# Mutating a Minibinder Against the Alistipes Head Fiber Protein

The target was the head fiber protein from Alistipes.

Target sequence: MSWQNKFYDAPEPDKVVFEVVFSEKEGGGTVDVTELDGDLPAGSVVGLATGNIYKPIKGATLVKAIGAEDTNIEIAKGSGFKQGEFIAFGGKAVAITAINSSDASKDVLTTAAFGTTVAIGAKGYQAKSAKASGAEAIYTPAYLTGNKLEGGTVNNFVRLVNGASVRAVTTNIAPEILANLKSINLV

Starting binder sequence: MTMEEVESQYNLFIRKLKRKGTSEQVALALAMDLKDALEDDDEDDDFSDEEKETVIKFIEEILKLI

The two are predicted to dock like this:
């Protein structure tokens, strides 16, 4: 069996997201997306949740600046945040108690007043808990998914990328998350 | 969260409540944030017994609005 010919059978990394991939986990990994209503796009951040099972660390992009008294956080569609989860910007994390998804272009999250300002376009991440600063992500960031995953199930043999040049305009990776992904370069 | 940060968040909530009112969902969100800070076993968020009582009182006052 020729391994050169077999490379055509492997799923390729999503070229809209990845310019170059130079390091991946051998054999991929198992990613649990049973809690997601939709598919998980390529280039999504995952971390180890339990045993050998990875789960997504949700990301967000602000479509409106957050003012200090704002109790609504407006993010781009497709983030997957749900009631009861925590969203962080700049290391400050707050609980989400309601989500209005009726607008086709955004999701509007109800939170306590944020207490600080955050610029439009800032990248947020799913936090473990409420924090005024230094909020930890829900899992330790470890990889980017190399392919789109079917939502609502457990995906096996997922490509898990830890070294790559990634298109910044196609990702919503927060700086706090990227700090854990030492061999991921945004281009 | 430090106690100073908790007090700042509570005072901001109270000031906005007096100006414009609040919604049940916003009050619940702050109560969840404060409860999570109180229950966090991270050493960064250690509260004294007196501070814990104050945070609990803030949570109780917020929940009266729901």
């Amino acid at each position: 069996m020729s391994w050169q010919n077999k490379f055509y059978d492997a799923p390729e990394p999503d070229k809209v997201v990845f310019e170059v991939v130079f390091s991946e986990k051998e054999g991929g990994g198992t990613v649990d997306v049973t809690e997601l209503d939709g598919d998980l796009p390529a280039g999504s951040v995952v971390g180890l949740a339990t045993g050998n099972i990875y789960k997504p660390i949700k990301g967000a992009t602000l479509v409106k600046a957050i003012g200090a008294e704002d109790t609504n956080i407006e993010i781009a569609k497709g983030s997957g945040f749900k009631q009861g989860e925590f969203i962080a910007f700049g290391g400050k994390a707050v609980a989400i108690t309601a989500i209005n998804s009726s607008d086709a272009s955004k999701d509007v999250l109800t939170t306590a007043a944020f207490g600080t300002t955050v610029a439009i376009g800032a990248k947020g991440y799913q936090a473990k808990s409420a924090k005024a600063s230094g909020a930890e992500a829900i899992y330790t960031p470890a990889y980017l998914t190399g392919n789109k995953l079917e939502g609502g199930t457990v995906n096996n043999f997922v490509r898990l990328v830890n070294g790559a040049s990634v298109r910044a305009v196609t990702t919503n990776i927060a700086p706090e998350i990227l700090a854990n992904l030492k061999s991921i370069n945004l281009v | 969260m430090t106690m100073e940060e908790v007090e700042s968040q509570y005072n901001l909530f109270i000031r906005k409540l007096k100006r414009k009112g609040t919604s049940e969902q916003v009050a619940l969100a702050l109560a969840m944030d404060l409860k999570d800070a109180l229950e966090d076993d991270d050493e960064d968020d250690d509260f004294s017994d007196e501070e814990k009582e104050t945070v609990i009182k803030f949570i109780e006052e917020i929940l009266k609005l729901i």

All structures and changes in binding described here were computational predictions, and none was measured in the laboratory.

## Variant 1: D36L

Following D36L, the complex was predicted to be much less stable than with the starting design. In the binder's second helix, D36 had rested against target F86, S129 and A130 and hydrogen bonded to the A130 backbone. The leucine variant could not be placed on the target with confidence. A branched hydrocarbon side chain cannot hydrogen bond and may also have crowded this site. The starting design remained the running best.

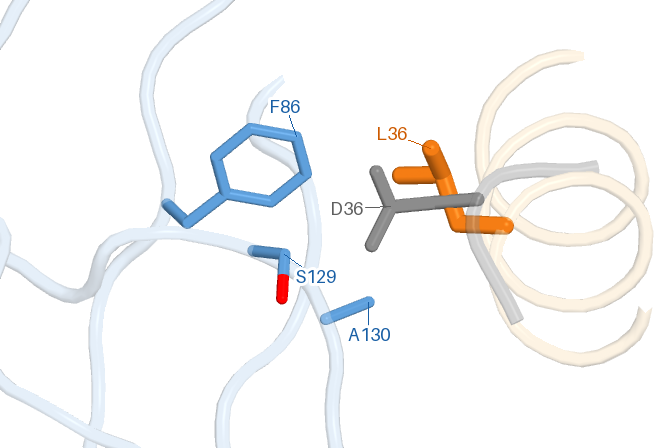
D36L is shown near target F86, S129 and A130, with the old side chain in gray, the new one in orange and target residues in blue. Each close-up shows one of several predicted models, with close polar atoms joined by dashes; the discussion ignores those that don't recur across predictions.

## Variant 2: L28Y

L28Y was predicted to hurt binding severely. L28, also in the second helix, had lain against T97 on a target strand, whereas the tyrosine variant had no reliable bound position. The long, rigid ring probably fitted poorly where leucine had sufficed. Leucine was retained.

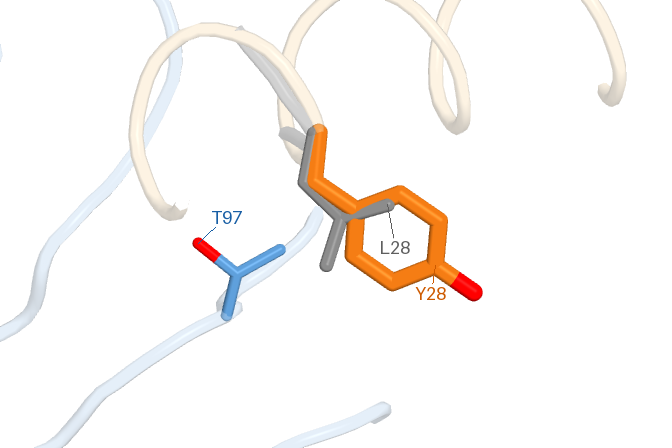
L28Y is shown beside target T97.

## Variant 3: D42Q

Once D42Q was in the sequence, predicted affinity was essentially unchanged. The binder's loop residue D42 had formed a salt bridge with target K131 while sitting near the like charge of target E136. Glutamine made no lasting contact. Removing an attraction and a repulsion together may have had little net effect, and the mutation was not adopted.

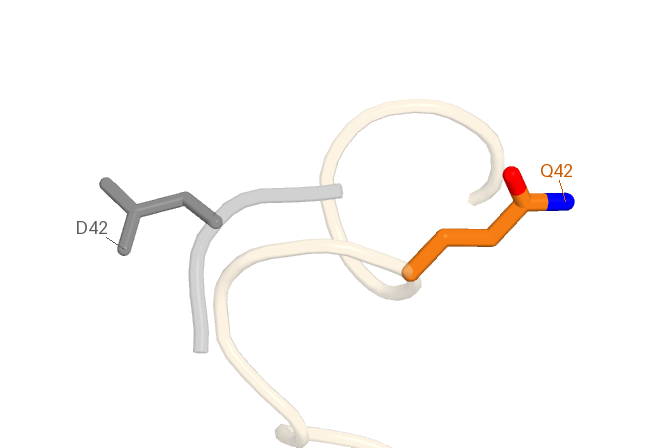
D42Q is shown with the old binder laid onto the new pose and no target residue close enough to be drawn.

## Variant 4: Q9E

For Q9E, the model expected binding to fall sharply. Q9, in the binder's first helix, had only grazed target K92, A113, F114 and G115, yet with glutamate the binding mode became uncertain. Glutamate keeps the shape of glutamine but replaces its hydrogen bond donor with a negative charge, which the nearby lysine evidently did not make worthwhile. The mutation was discarded.

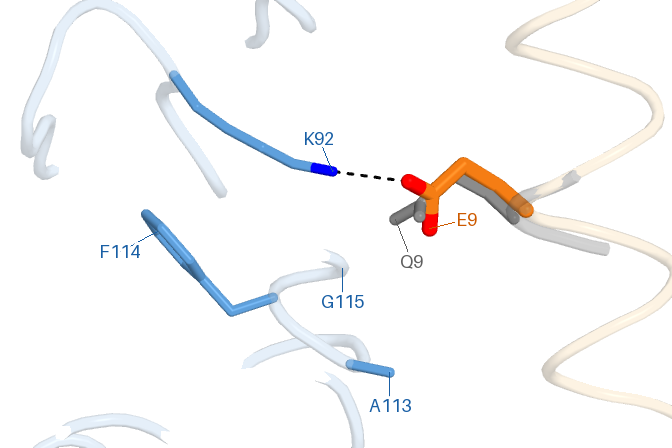
Q9E is shown near target K92, A113, F114 and G115.

## Variant 5: Q9M

The binder with Q9M fell far short of the running best in predicted binding. It too lacked a dependable placement on the target. Because methionine is neutral, charge alone could not account for both results at this position. Both mutations removed the amide, suggesting a role for that group, although its faint contacts did not explain such large losses. Q9 stayed.

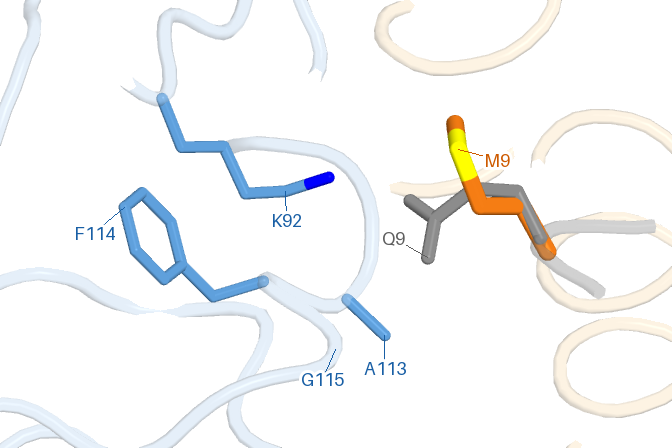
Q9M is shown near target K92, A113, F114 and G115, with the variant laid onto the earlier design's pose.

## Variant 6: D44E

Following D44E, the modelled complex was about as stable as before. Neither aspartate nor glutamate at this binder loop position engaged the target consistently. Lengthening the side chain while keeping its charge apparently mattered little here, and the starting design was kept.

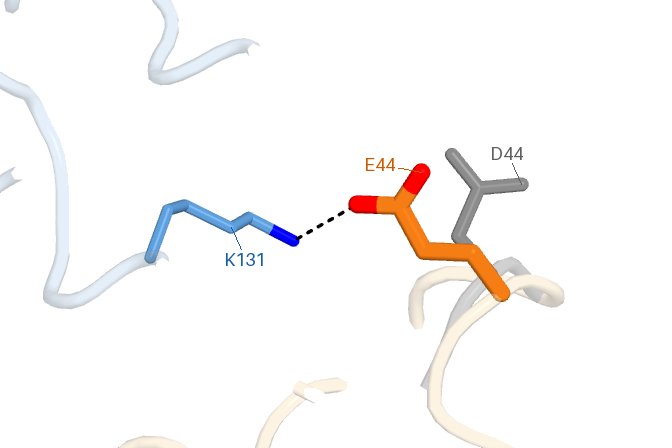
D44E is shown with target K131.

## Variant 7: V26E

V26E was predicted to help binding. Near the start of the binder's second helix, valine had simply leaned on T71 in a target loop. Glutamate preserved that contact and added a hydrogen bond, a natural pairing of a carboxylate with a threonine hydroxyl.

Other contacts shifted too. Binder K20 gained a salt bridge with target E69, and binder M1 met target K131. Binder K16 gave up its hydrogen bond to the E69 backbone and settled against T71. The gain may therefore have reflected both the new bond and these adjustments. The V26E design became the running best.

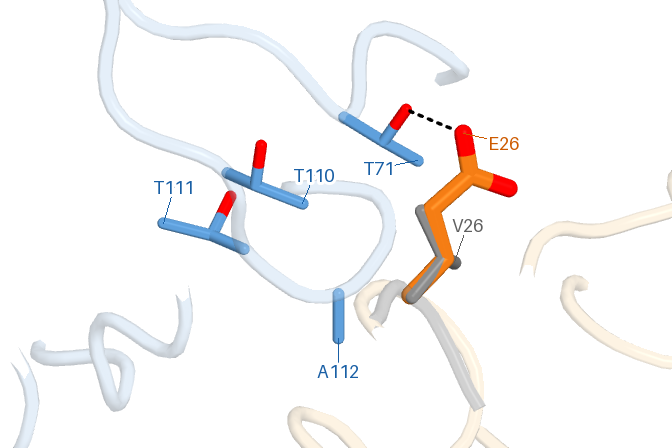
V26E is shown near target T71, T110, T111 and A112.

## Variant 8: K16E

Once K16E was added, predicted affinity was far lower. K16, in the binder's first helix, had touched target T71, but the variant could not be docked convincingly. Reversing the charge near target E69, in a region that now also held binder E26, probably introduced repulsion. Lysine was retained.

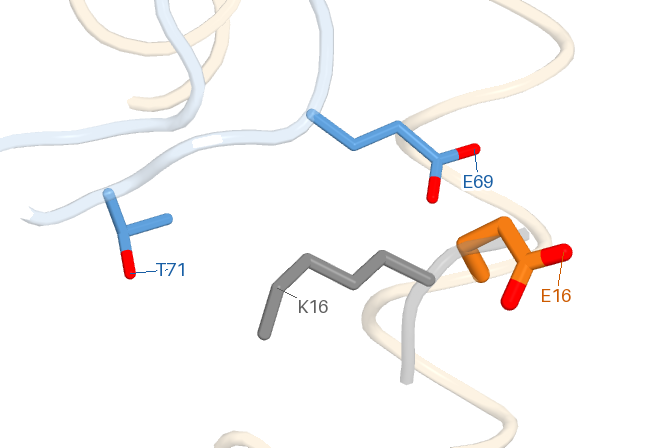
K16E is shown near target E69 and T71, with the variant laid onto the earlier design's pose.

## Variant 9: R19K

For R19K, the model expected binding to fall. Both arginine and lysine at this site in the first helix formed a salt bridge with target E69, but the variant lost a hydrogen bond between binder Q25 and target T97. Arginine's longer reach and broad guanidinium group may have held the binder in a better position. Conserving the charge was not enough, and R19 stayed.

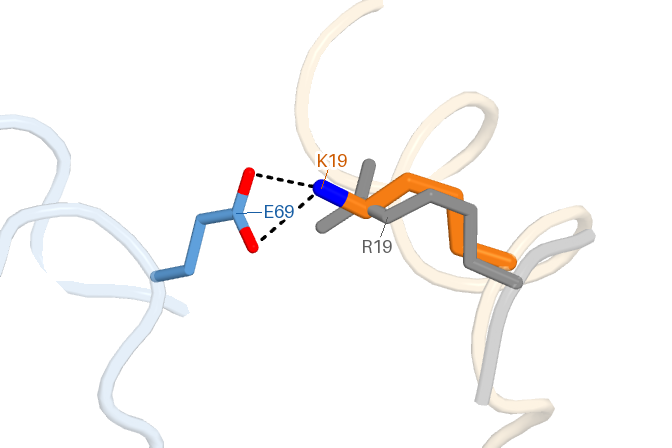
R19K is shown beside target E69.

## Variant 10: D45E

The binder with D45E roughly matched the running best in predicted binding. Like its neighbor at position 44, this loop residue had no persistent contact with the target before or after mutation. Either acid seemed acceptable, and the change was not carried forward.

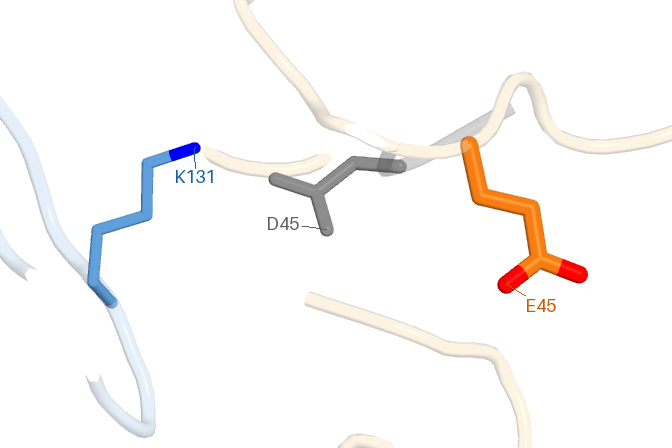
D45E is shown with target K131.

## Variant 11: D33L

Following D33L, the complex was predicted to be far less stable. D33, in the middle of the binder's second helix, had hydrogen bonded to the backbone of target A95 and touched target A130. No trustworthy bound arrangement emerged with leucine. Even among nonpolar side chains, a strand's backbone can need a polar partner, and leucine would probably have covered it without satisfying it. Aspartate was kept.

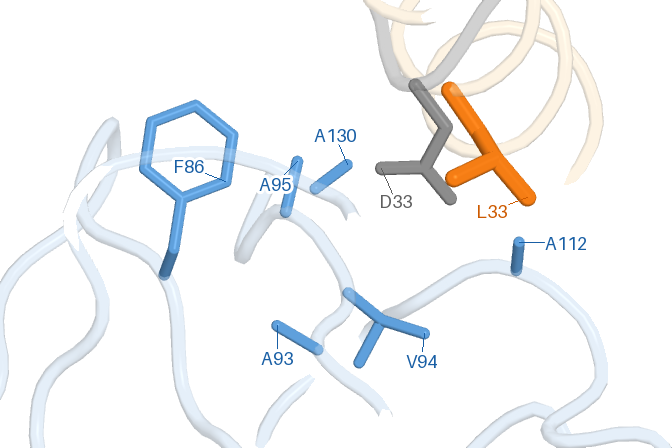
D33L is shown near target F86, A93, V94, A95, A112 and A130.

## Variant 12: D42Y

D42Y was predicted to hurt binding greatly. Tyrosine replaced the loop aspartate that had paired with target K131, and the binder's placement became unreliable. Loss of the salt bridge was an unlikely sole cause, since D42Q had removed it from the starting design at little cost. The bulky ring may instead have disturbed the loop or its approach to the target. D42 remained.

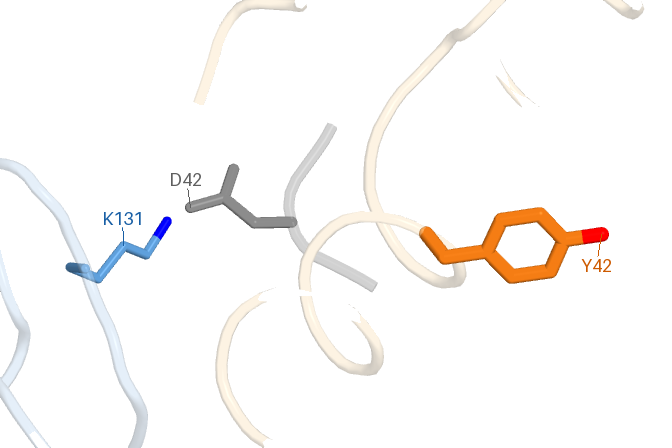
D42Y is shown near target K131, with the variant laid onto the earlier design's pose.

## Variant 13: E26D

Once E26D was in the sequence, predicted affinity was much lower. Binder E26 had both touched and hydrogen bonded to target T71, whereas the aspartate variant found no well-defined position. One methylene shorter, aspartate may have brought charge into the interface without reaching its partner. This reading also fitted the original valine, which made no hydrogen bond but had no charge to satisfy. Glutamate was retained.

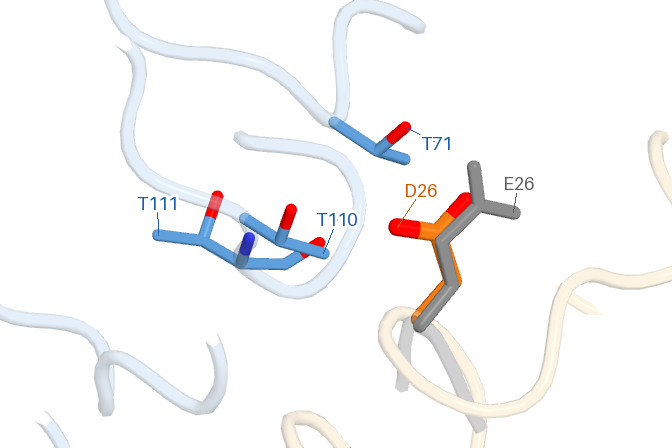
E26D is shown near target T71, T110 and T111, with the variant laid onto the earlier design's pose.

## Variant 14: A29T

For A29T, the model expected a steep fall in binding. A29, in the binder's second helix, had nestled against target T97, T111 and A112. With threonine, the model was unsure how the proteins met. The site probably had room for little more than a methyl group, and threonine's branched side chain is also less favorable in a helix. Alanine stayed.

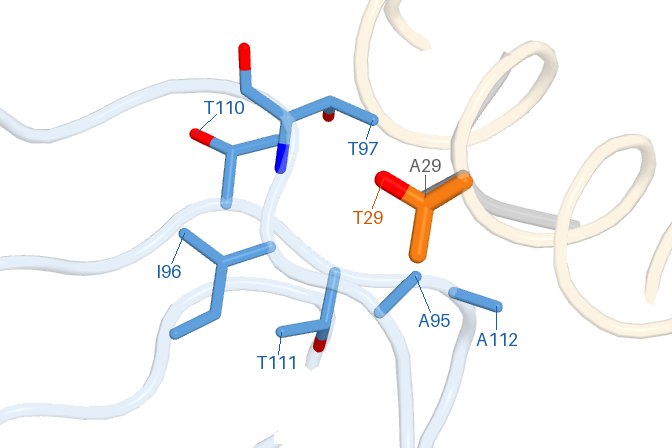
A29T is shown near target A95, I96, T97, T110, T111 and A112, with the variant laid onto the earlier design's pose.

## Variant 15: L12K

The binder with L12K was predicted to bind far more weakly than the running best. L12, in the first helix, had made a nonpolar contact with target A113, and the lysine variant gave no credible docking. A charged group was probably costly where leucine had shielded a hydrophobic patch. The mutation was dropped.

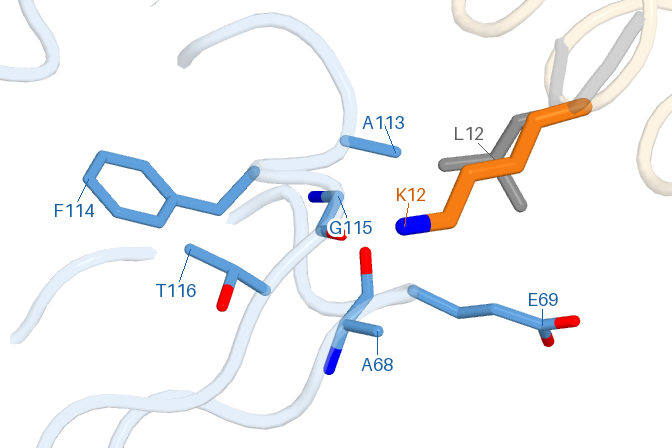
L12K is shown near target A68, E69, A113, F114, G115 and T116, with the variant laid onto the earlier design's pose.

## Variant 16: D36S

Following D36S, the complex was predicted to be much more stable. In the binder's second helix, serine preserved the contacts with target F86 and A130 and the hydrogen bond to the A130 backbone, giving up only the contact with target S129.

With no contact added, the gain was open to interpretation. Serine may have supplied the hydrogen bond without the cost of burying a charge beside an aromatic ring. Together with the earlier leucine result, this suggested a site suited to a small, neutral, polar residue. D36S joined V26E in the new running best.

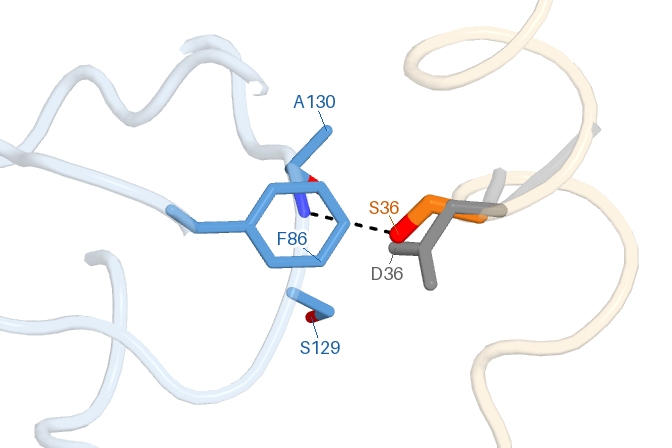
D36S is shown near target F86, S129 and A130.

## Variant 17: D40W

D40W was predicted to hurt binding. The binder's loop residue D40 had hydrogen bonded to target S129 and formed a salt bridge with target K131. Tryptophan lost both interactions and lay against target K128 and S129, while binder E43 came near the like charge of target E136. The ring's surface contact apparently did not repay these costs, so D40 was kept.

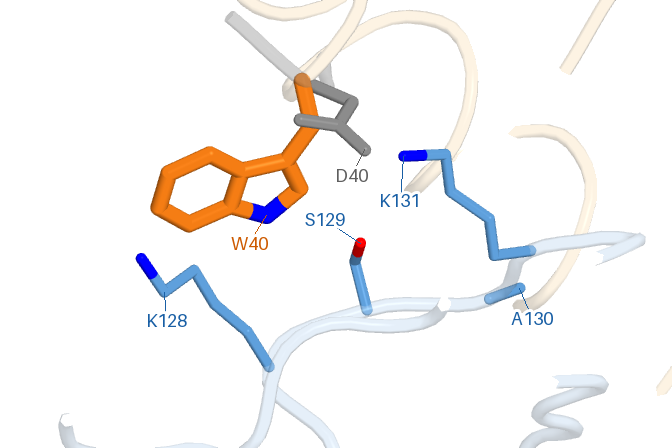
D40W is shown near target K128, S129, A130 and K131.

## Variant 18: Q25N

Once Q25N was introduced, predicted affinity was about the same. In the binder's second helix, Q25 had hydrogen bonded to target T97 through both backbone and side chain, and had touched target T97, A98 and T110. The shorter asparagine kept the backbone bond and the contacts with A98 and T110. The side-chain bond therefore seemed dispensable, which also made its loss a doubtful explanation for the R19K result. The mutation was not adopted.

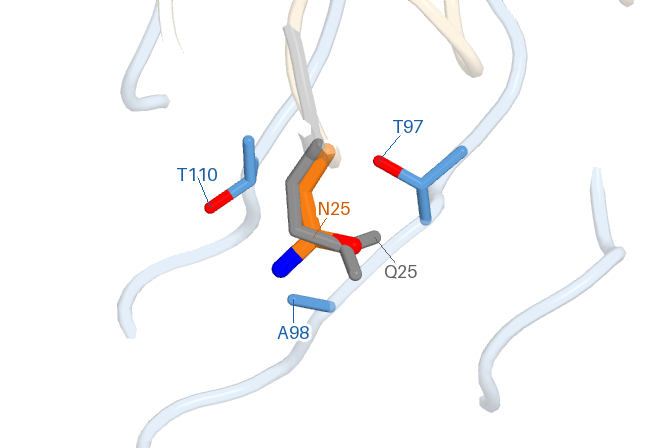
Q25N is shown near target T97, A98 and T110.

## The Final Design

The best design overall carried V26E+D36S. It had a confidently modelled interface and was predicted to bind far better than the starting design.

Final binder sequence: MTMEEVESQYNLFIRKLKRKGTSEQEALALAMDLKSALEDDDEDDDFSDEEKETVIKFIEEILKLI

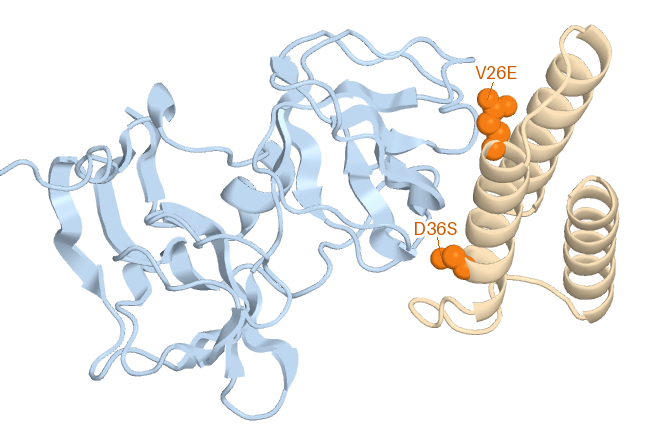
The whole final complex is shown with the target in pale blue, the binder in pale orange and the side chains that differ from the start as orange spheres.

## What the Predictions Favored

The binder's second helix carried most of the interface, and the predictions favored closely fitted side chains along it. These were a glutamate at 26 long enough to reach target T71, leucine at 28 against target T97, and a small alanine at 29. Hydrogen bonds to the target backbone were best served, among the residues tried, by aspartate at 33 for A95 and serine at 36 for A130. Either amide was acceptable at binder position 25.

In and just after the first helix, the models favored glutamine at 9, hydrophobic leucine at 12, and positive charge facing the region of target E69. K16 and R19 outperformed their replacements, while K20 added a salt bridge but was never varied. In the binder's acidic loop, aspartate at 40 suited target S129 and K131, whereas positions 42, 44 and 45 tolerated conservative changes.

The predictions argued against larger side chains at binder positions 28 and 29, aromatic rings at 40 and 42, and leucine in place of the hydrogen bonding residues at 33 and 36. They also disfavored charge at 9 or 12, methionine at 9, an acid at 16, and shortening the charged side chains at 19 and 26.